Designing a nanobody against GlcG

The target was the GlcG protein from Nitratireductor, possibly just one domain of it: MNSVTNIDLETTIRLLGLCAERAGEIGVAMSFSVVDTAGHPVAIHRMDGAGWATLGFAQGKATAAAAMRMPSADLGTRWKDFPALTTAATVLNNGHFVPLPGGFPLKVDGVVVGAIGASGGTGAQDADACLTGIAKLGGLDPQQ

Our starting nanobody, numbered sequentially along the chain, was: EVQLVESGGGLVQAGGSLRLSCVASGINIGTSLMAWYRQPPGNERDWVATIYGDITAYADSVKGRFTVSRDNAKNTLYLQMNSLEPEDTATYYCWDYDNSIWGQGTLVTVSS

Modelled complex:
Amino acid sequence: MNSVTNIDLETTIRLLGLCAERAGEIGVAMSFSVVDTAGHPVAIHRMDGAGWATLGFAQGKATAAAAMRMPSADLGTRWKDFPALTTAATVLNNGHFVPLPGGFPLKVDGVVVGAIGASGGTGAQDADACLTGIAKLGGLDPQQ
Amino acid sequence: EVQLVESGGGLVQAGGSLRLSCVASGINIGTSLMAWYRQPPGNERDWVATIYGDITAYADSVKGRFTVSRDNAKNTLYLQMNSLEPEDTATYYCWDYDNSIWGQGTLVTVSS
Repeated sequence: MNSVTNIDLETTIRLLGLCAERAGEIGVAMSFSVVDTAGHPVAIHRMDGAGWATLGFAQGKATAAAAMRMPSADLGTRWKDFPALTTAATVLNNGHFVPLPGGFPLKVDGVVVGAIGASGGTGAQDADACLTGIAKLGGLDPQQ
Repeated sequence: EVQLVESGGGLVQAGGSLRLSCVASGINIGTSLMAWYRQPPGNERDWVATIYGDITAYADSVKGRFTVSRDNAKNTLYLQMNSLEPEDTATYYCWDYDNSIWGQGTLVTVSS
């Protein structure tokens, strides 16, 4: 028997709102995607003015972070000399695998419960929006 | 094992300043998402500030008065608190996102 904890919809909506607020403070319209531990979409936000292609990139960054349980930028660095791995992962995940800055695992007590991805700004802006939203949420599970 | 230890809290008069420290072990704070929170007496824990790499952000109530920073060589996170007000009275916690670890907290009391 194996149990898996996934982020719920209520927490996801709160997180997406906080990320979008931060993107607004930065002055960049972004898309955000949150996936569960299996890479299934939980919710997606596309801010008004974000380019339509940004949603696919946000989902691909989220999926990469969930699949590998690490930031999508770190995965890109890890695989920089092995482009065949990125290609294979993209094919095996139906095109949803983008190992570029802006995707982060979501954790509770050090355990991954999903991932978030963002696109629409620079890699640094995408990361800022995700990480600041996560911090504003008070950590997904403050000390109990 | 990851540990976070806050210090620098105390009693200060309104308008004064304090600098809080959070010494980390078991992680590299230069590559971690770190934050400061505070819990006012009888209230819920509130987000204060975030730092990750060069990215910093602040709650509206502290913007312009508080500055988060770090010293990678000492593996220490700081919160510089200026122009303190009685409403800043709280136990202040540092937080490490990757491991979901909190420090024990340090009490700041701002008298009028």

Every structure here was predicted, and every verdict on binding came from evaluating those modelled interfaces, with nothing measured.

We began with the swap I55K, in the binder's CDR2, where the isoleucine rested against D128 on a target helix. Here I55K was predicted to lower binding sharply. The variant had no reliable placement on the target. A lysine beside an aspartate looks attractive, but this site may have needed compact, nonpolar bulk more than a charge. The start remained our working design.

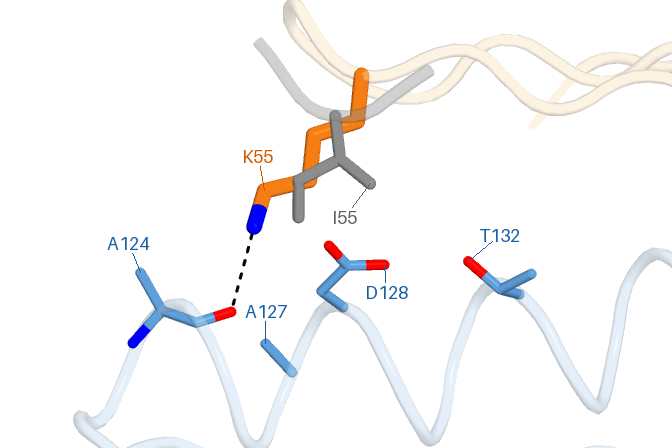
I55K near target A124, A127, D128 and T132, with the old side chain in gray, the new one in orange and target residues in blue. Dashes in these pictures mark polar contacts in a single prediction; the discussion ignores those that don't recur across predictions.

The second trial was Y52L, also in CDR2, where the tyrosine lay against the target's L131. Summary for Y52L: a large predicted setback. No convincing complex emerged. Leucine is a natural partner for leucine, but in the starting design's surroundings it perhaps could not replace the reach of the ring.

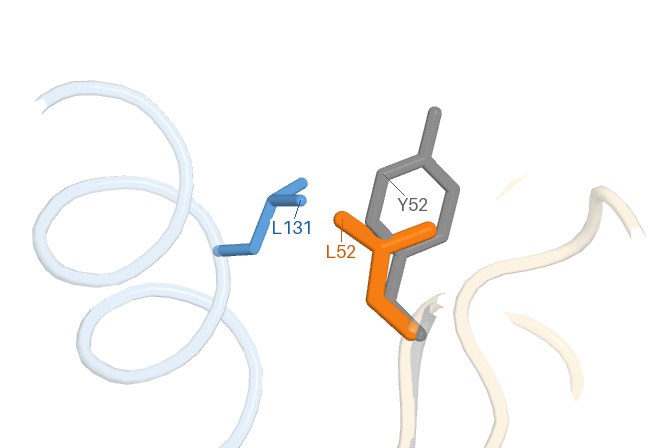
Y52L beside target L131, with the variant laid onto the earlier design's pose.

Next came I55K/Y97M/D98S. Besides I55 on target D128, this involved two CDR3 residues. Y97 hydrogen-bonded to the backbone of target P105 and K107 and touched I134, while D98 formed a salt bridge with K107. By prediction, the trio was likely a major setback. Its pose was uncertain, and since I55K had done comparable harm alone, we learned little about the other two swaps.

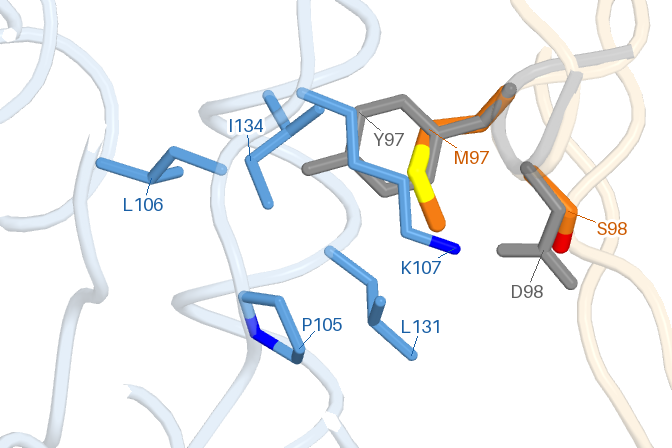
Y97M and D98S near target P105, L106, K107, L131 and I134, overlaid on the earlier pose.

Trial four changed only the binder's partner for K107, a lysine on a target strand, with D98G. Here the swap was predicted to lower binding, and the complex could not be modelled with confidence. Glycine removes the charge and loosens the backbone, and either could have mattered.

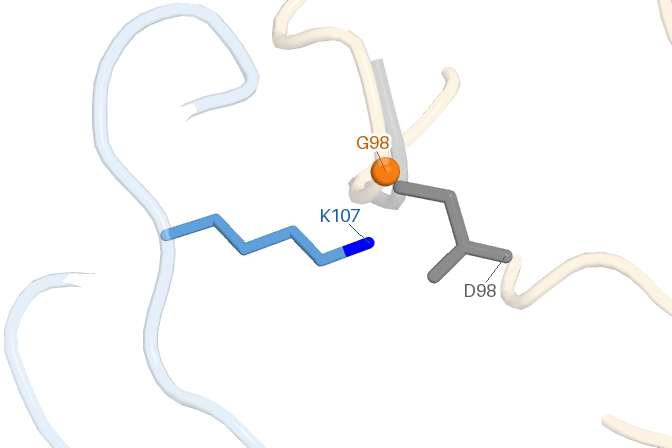
D98G beside target K107.

Then we returned to the tyrosine covering target L131, with Y52T. Summary for Y52T: a large setback in the predictions. The nanobody found no dependable position. Threonine is short and partly polar, so it probably offered that hydrophobic spot too little cover.

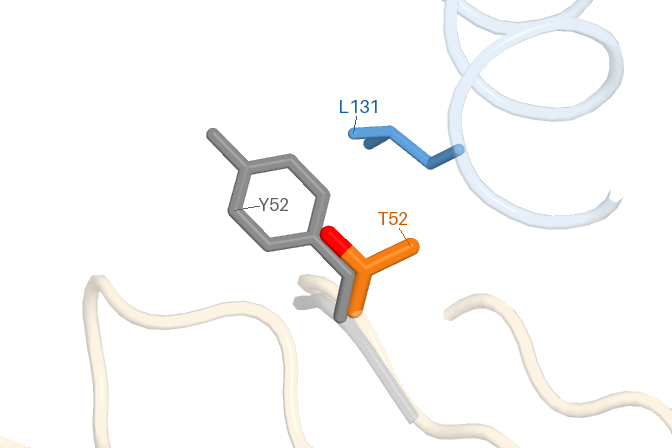
Y52T and target L131, with the variant superposed on the earlier pose.

The sixth trial, D98Q, replaced the aspartate paired with target K107 by a neutral amide. D98Q was likely a severe setback for predicted binding, again without a trustworthy pose. Glutamine can hydrogen-bond but cannot form a salt bridge. Together with the glycine result, this suggested that the negative charge was what counted.

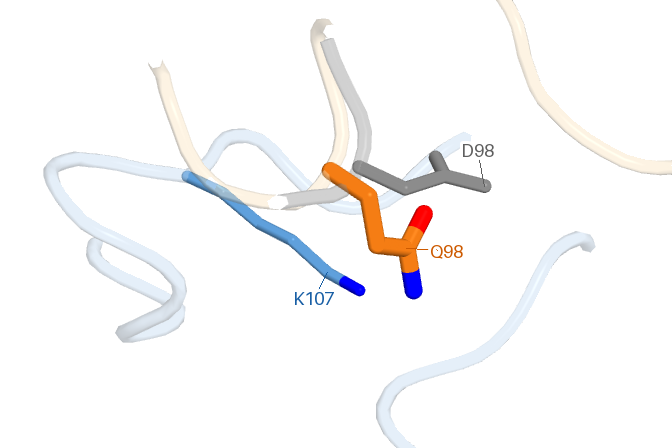
D98Q beside target K107.

Trial seven was T56H/W95Y/S100T. In CDR2, T56 only grazed target R22. In CDR3, W95 lay on target A135, and S100 sat against the target's loop residue D109, hydrogen-bonding to its backbone. Here the combination was predicted to lower binding greatly. There were no reliable new contacts to inspect. A smaller ring over the helix or a branched side chain against the loop might have hurt, but no swap could be singled out.

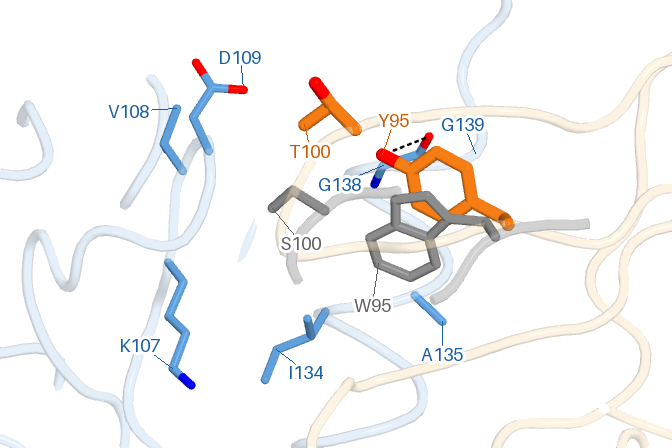
W95Y and S100T near target K107, V108, D109, I134, A135, G138 and G139.

We moved on to N28S/I55V/N99Y. N28, in CDR1, had no consistent contact, I55 touched target D128, and N99, in CDR3, brushed target D109 and G110. Summary for these three: a predicted setback. The binding arrangement was unresolved. Valine trims a carbon from a packing residue and tyrosine adds bulk beside the target loop, so there was more than one suspect.

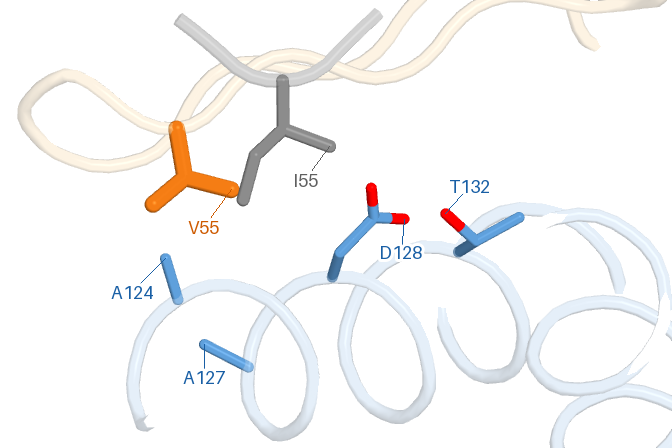
I55V near target A124, A127, D128 and T132.

The ninth trial, I55R/S100Y, put long side chains in place of the isoleucine on target D128 and the serine bonded to target D109. The pair was likely a setback for modelled binding, and it gave no credible pose. Arginine could in principle pair with D128, but we saw no sign of a net benefit, and tyrosine may have been too large for the serine's place.

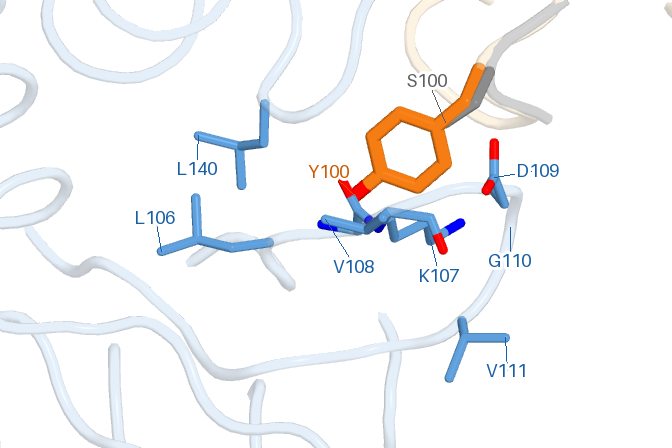
S100Y near target L106 through V111 and L140, overlaid on the earlier pose.

After that came T50E/I55P, both in CDR2 and both facing the same target helix, T50 at A135 and I55 at D128. Here the two swaps were predicted to lower binding steeply. The model could not settle on a complex. Glutamate may have put a charge against a nonpolar patch, and proline may have bent the loop, though their effects were not separable.

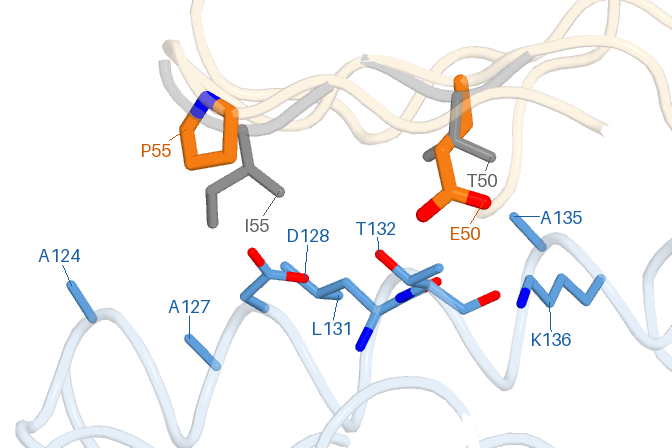
T50E and I55P near target A124, A127, D128, L131, T132, A135 and K136, shown in the earlier pose.

Trial eleven was I55V/Y97L/S100Y. The old residues touched target D128, the stretch around P105, K107 and I134, and D109, respectively. Summary for this set: a large predicted setback. With the pose in doubt and three contacts altered at once, the cause stayed open. Our working design was still the starting sequence.

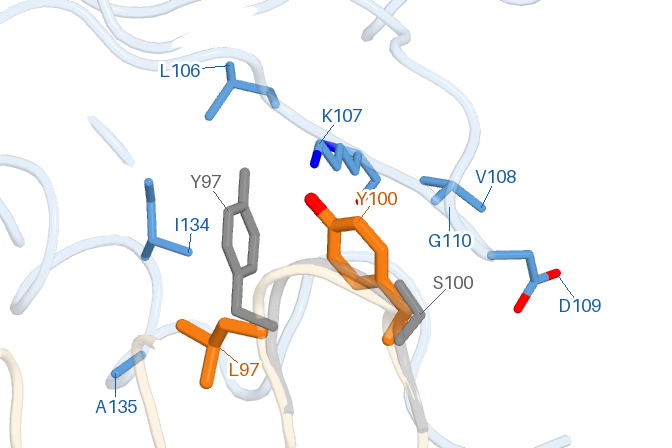
S100Y and Y97L near target L106 through G110, I134 and A135, superposed on the earlier pose.

Then we tried T50V/G53E/S100N. T50 lay on target A135, G53 in CDR2 made no lasting contact, and S100 bonded to the backbone of target D109. By prediction, this was likely an improvement, and it became the working design. V50 kept the contact with A135, E53 sat near the like-charged target D74, and N100 only skimmed D109. The binder's Y52 gained a hydrogen bond to D74, while its framework residue Y37 lost one to the backbone of target G139. Valine has threonine's shape without the hydroxyl, which plausibly suited the alanine, but none of the swaps was tested alone.

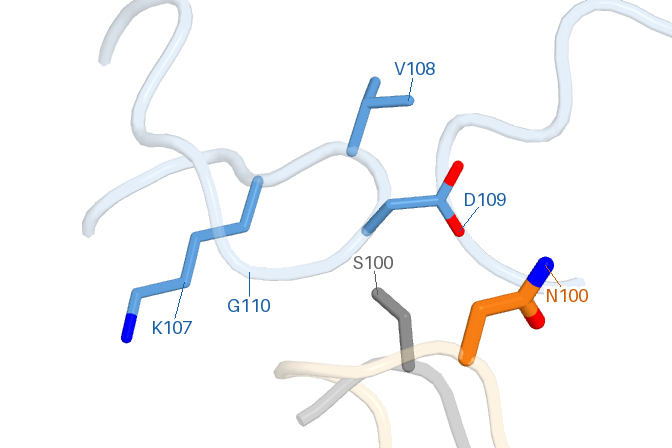
S100N near target K107, V108, D109 and G110.

On that new background we made L33F, in CDR1, where the leucine touched target L131. Here L33F was predicted to keep binding steady. The phenylalanine reached both L131 and I134 on the target helix. There seemed to be room for a ring, but the added contact brought no clear gain, and we kept the leucine.

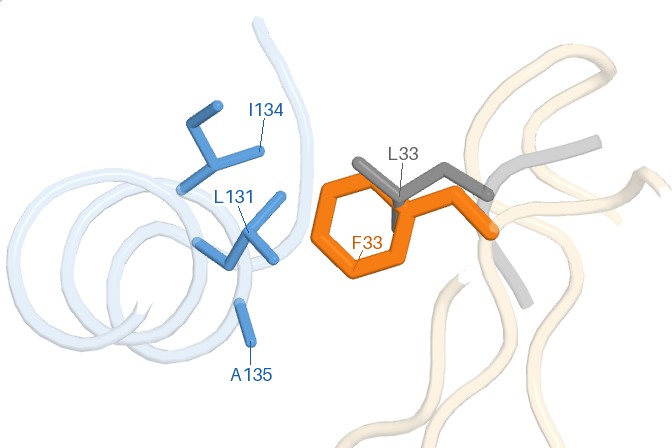
L33F near target L131, I134 and A135.

Trial fourteen was V50R/D98N. V50 rested on target A135, while D98 lay along target K107, formed the salt bridge and made a backbone hydrogen bond with G110. Summary for V50R/D98N: a predicted setback. R50 looked well connected, with a salt bridge and a hydrogen bond to target D128, a hydrogen bond to T132 and packing on L131. But N98 merely grazed target D74. The binder's Y52 also lost target P71 and D74, and its I55 lost L131. Losing the charge at 98 fitted the earlier results, although the arginine may also have disturbed CDR2.

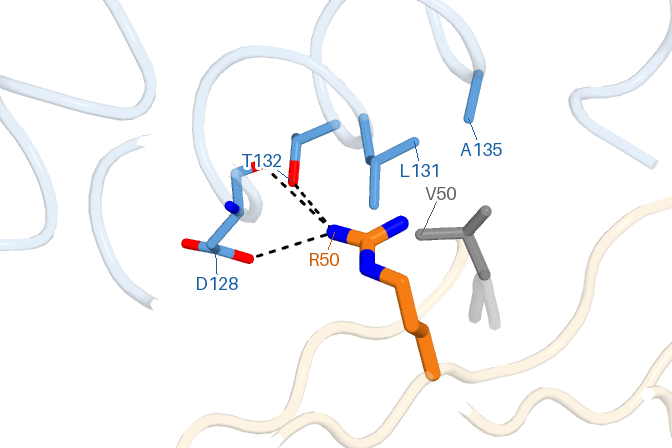
V50R near target D128, L131, T132 and A135.

Next was the single swap Y97N. In the working design, this tyrosine hydrogen-bonded to the backbone of target K107 and pressed against K107, I134 and G139. Y97N was likely an improvement in predicted binding, and we carried it forward. The asparagine itself hardly touched K107 and I134, but the interface shifted around it. The binder's L33 moved from target L131 to I134, Y37 came against G139, and I55 reached F104. Binder K63 no longer sat near the like-charged target R22, though Y52 lost its bond to D74. Perhaps removing the ring let the rest of the nanobody seat better.

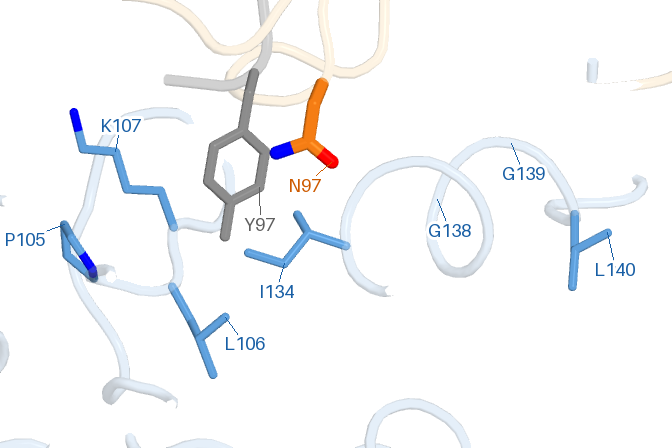
Y97N near target P105, L106, K107, I134, G138, G139 and L140.

Trial sixteen, E53R/N97Y, reversed the charge facing target D74 and restored tyrosine where asparagine had lightly touched target K107 and I134. Here the pair was predicted to lower binding. R53 did form a salt bridge with D74, and Y97 packed against target L106, K107 and I134 and regained its bond to the K107 backbone. But the binder's L33 slid back from I134 to L131, I55 left F104, K63 again approached R22, and D98 lost a backbone bond to target D109. Much of the previous shift was undone, which pointed toward the tyrosine, though the arginine's own effect was unknown. We kept E53 and N97.

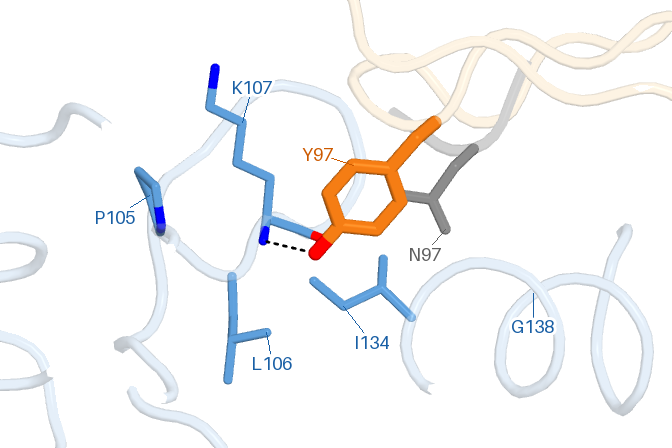
N97Y near target P105, L106, K107, I134 and G138.

We then made Y52L/N100S. Y52 by now touched target P71, F104 and L131, while N100 had only a glancing contact with target Q144. Summary for Y52L/N100S: a predicted improvement, and our new working design. L52 packed against F104 and L131, and the restored S100 hydrogen-bonded to both the backbone and side chain of target D109. The binder's Y37 gained a bond to the backbone of target K136, while W95 left A135. Remember that Y52L alone had been a large predicted setback at the start. The intervening swaps may have positioned CDR2 so that leucine sufficed, or the serine may have supplied the gain.

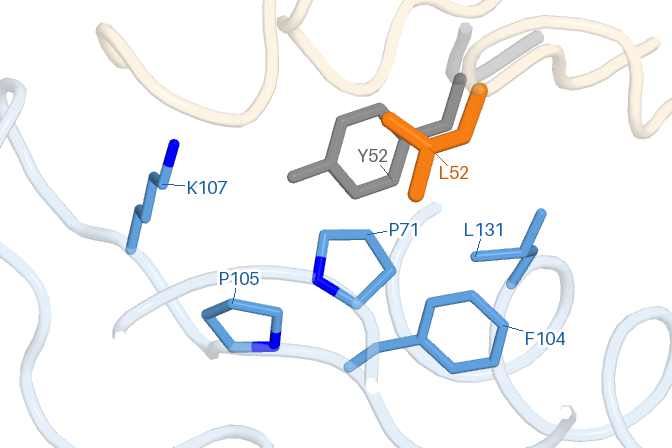
Y52L near target P71, F104, P105, K107 and L131.

Trial eighteen was N99P, at a CDR3 residue that only brushed target D109 and G110. N99P was likely a major setback by prediction, leaving no well-defined complex. Proline restricts the backbone and removes an amide hydrogen, so it may have distorted the turn that presented the binder's D98 and S100 to the target.

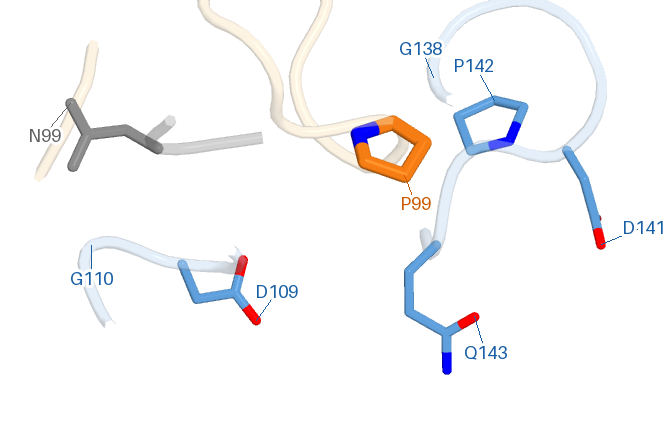
N99P near target D109, G110, G138, D141, P142 and Q143, overlaid on the earlier pose.

The best design overall was therefore the one from trial seventeen, which differed from the start by T50V/Y52L/G53E/Y97N. Its interface was modelled with confidence, and it was predicted to bind far better than the start. Its sequence was: EVQLVESGGGLVQAGGSLRLSCVASGINIGTSLMAWYRQPPGNERDWVAVILEDITAYADSVKGRFTVSRDNAKNTLYLQMNSLEPEDTATYYCWDNDNSIWGQGTLVTVSS

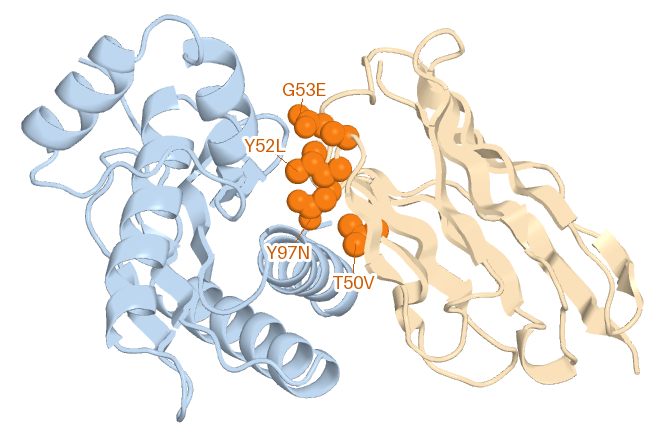
The whole final complex, with the target in pale blue, the binder in pale orange and side chains that differ from the start as orange spheres.

So what did this target want? The predictions favored nonpolar cover over the helix bearing A127, L131, I134 and A135, and over neighboring F104. The binder supplied it with L33, V50, L52 and I55, and phenylalanine served equally well at 33. The framework helped too. Binder Y37 hydrogen-bonded to the backbone of target A135, K136 and G139, W47 lay against R22, T132 and K136, and D60 formed a salt bridge with R22. Binder W95 and W102 covered target G138 and G139.

Along the target's strand and loop from K107 to G110, the predictions favored precise polar contacts. That meant aspartate at binder position 98 for K107, a small serine at 100 for D109, and asparagine over tyrosine at 97. E53 stayed despite facing the like-charged target D74, and its own value was never established.

The predictions argued against neutralizing binder position 98, putting proline at 99, or using threonine at 52, at least in the starting design. Every variant with a charge at 50 or 55 also fared worse, though mostly alongside other swaps. Above all, they favored judging the whole interface, because a new salt bridge did not guarantee a gain, and a side chain that fared badly in one setting could belong in another.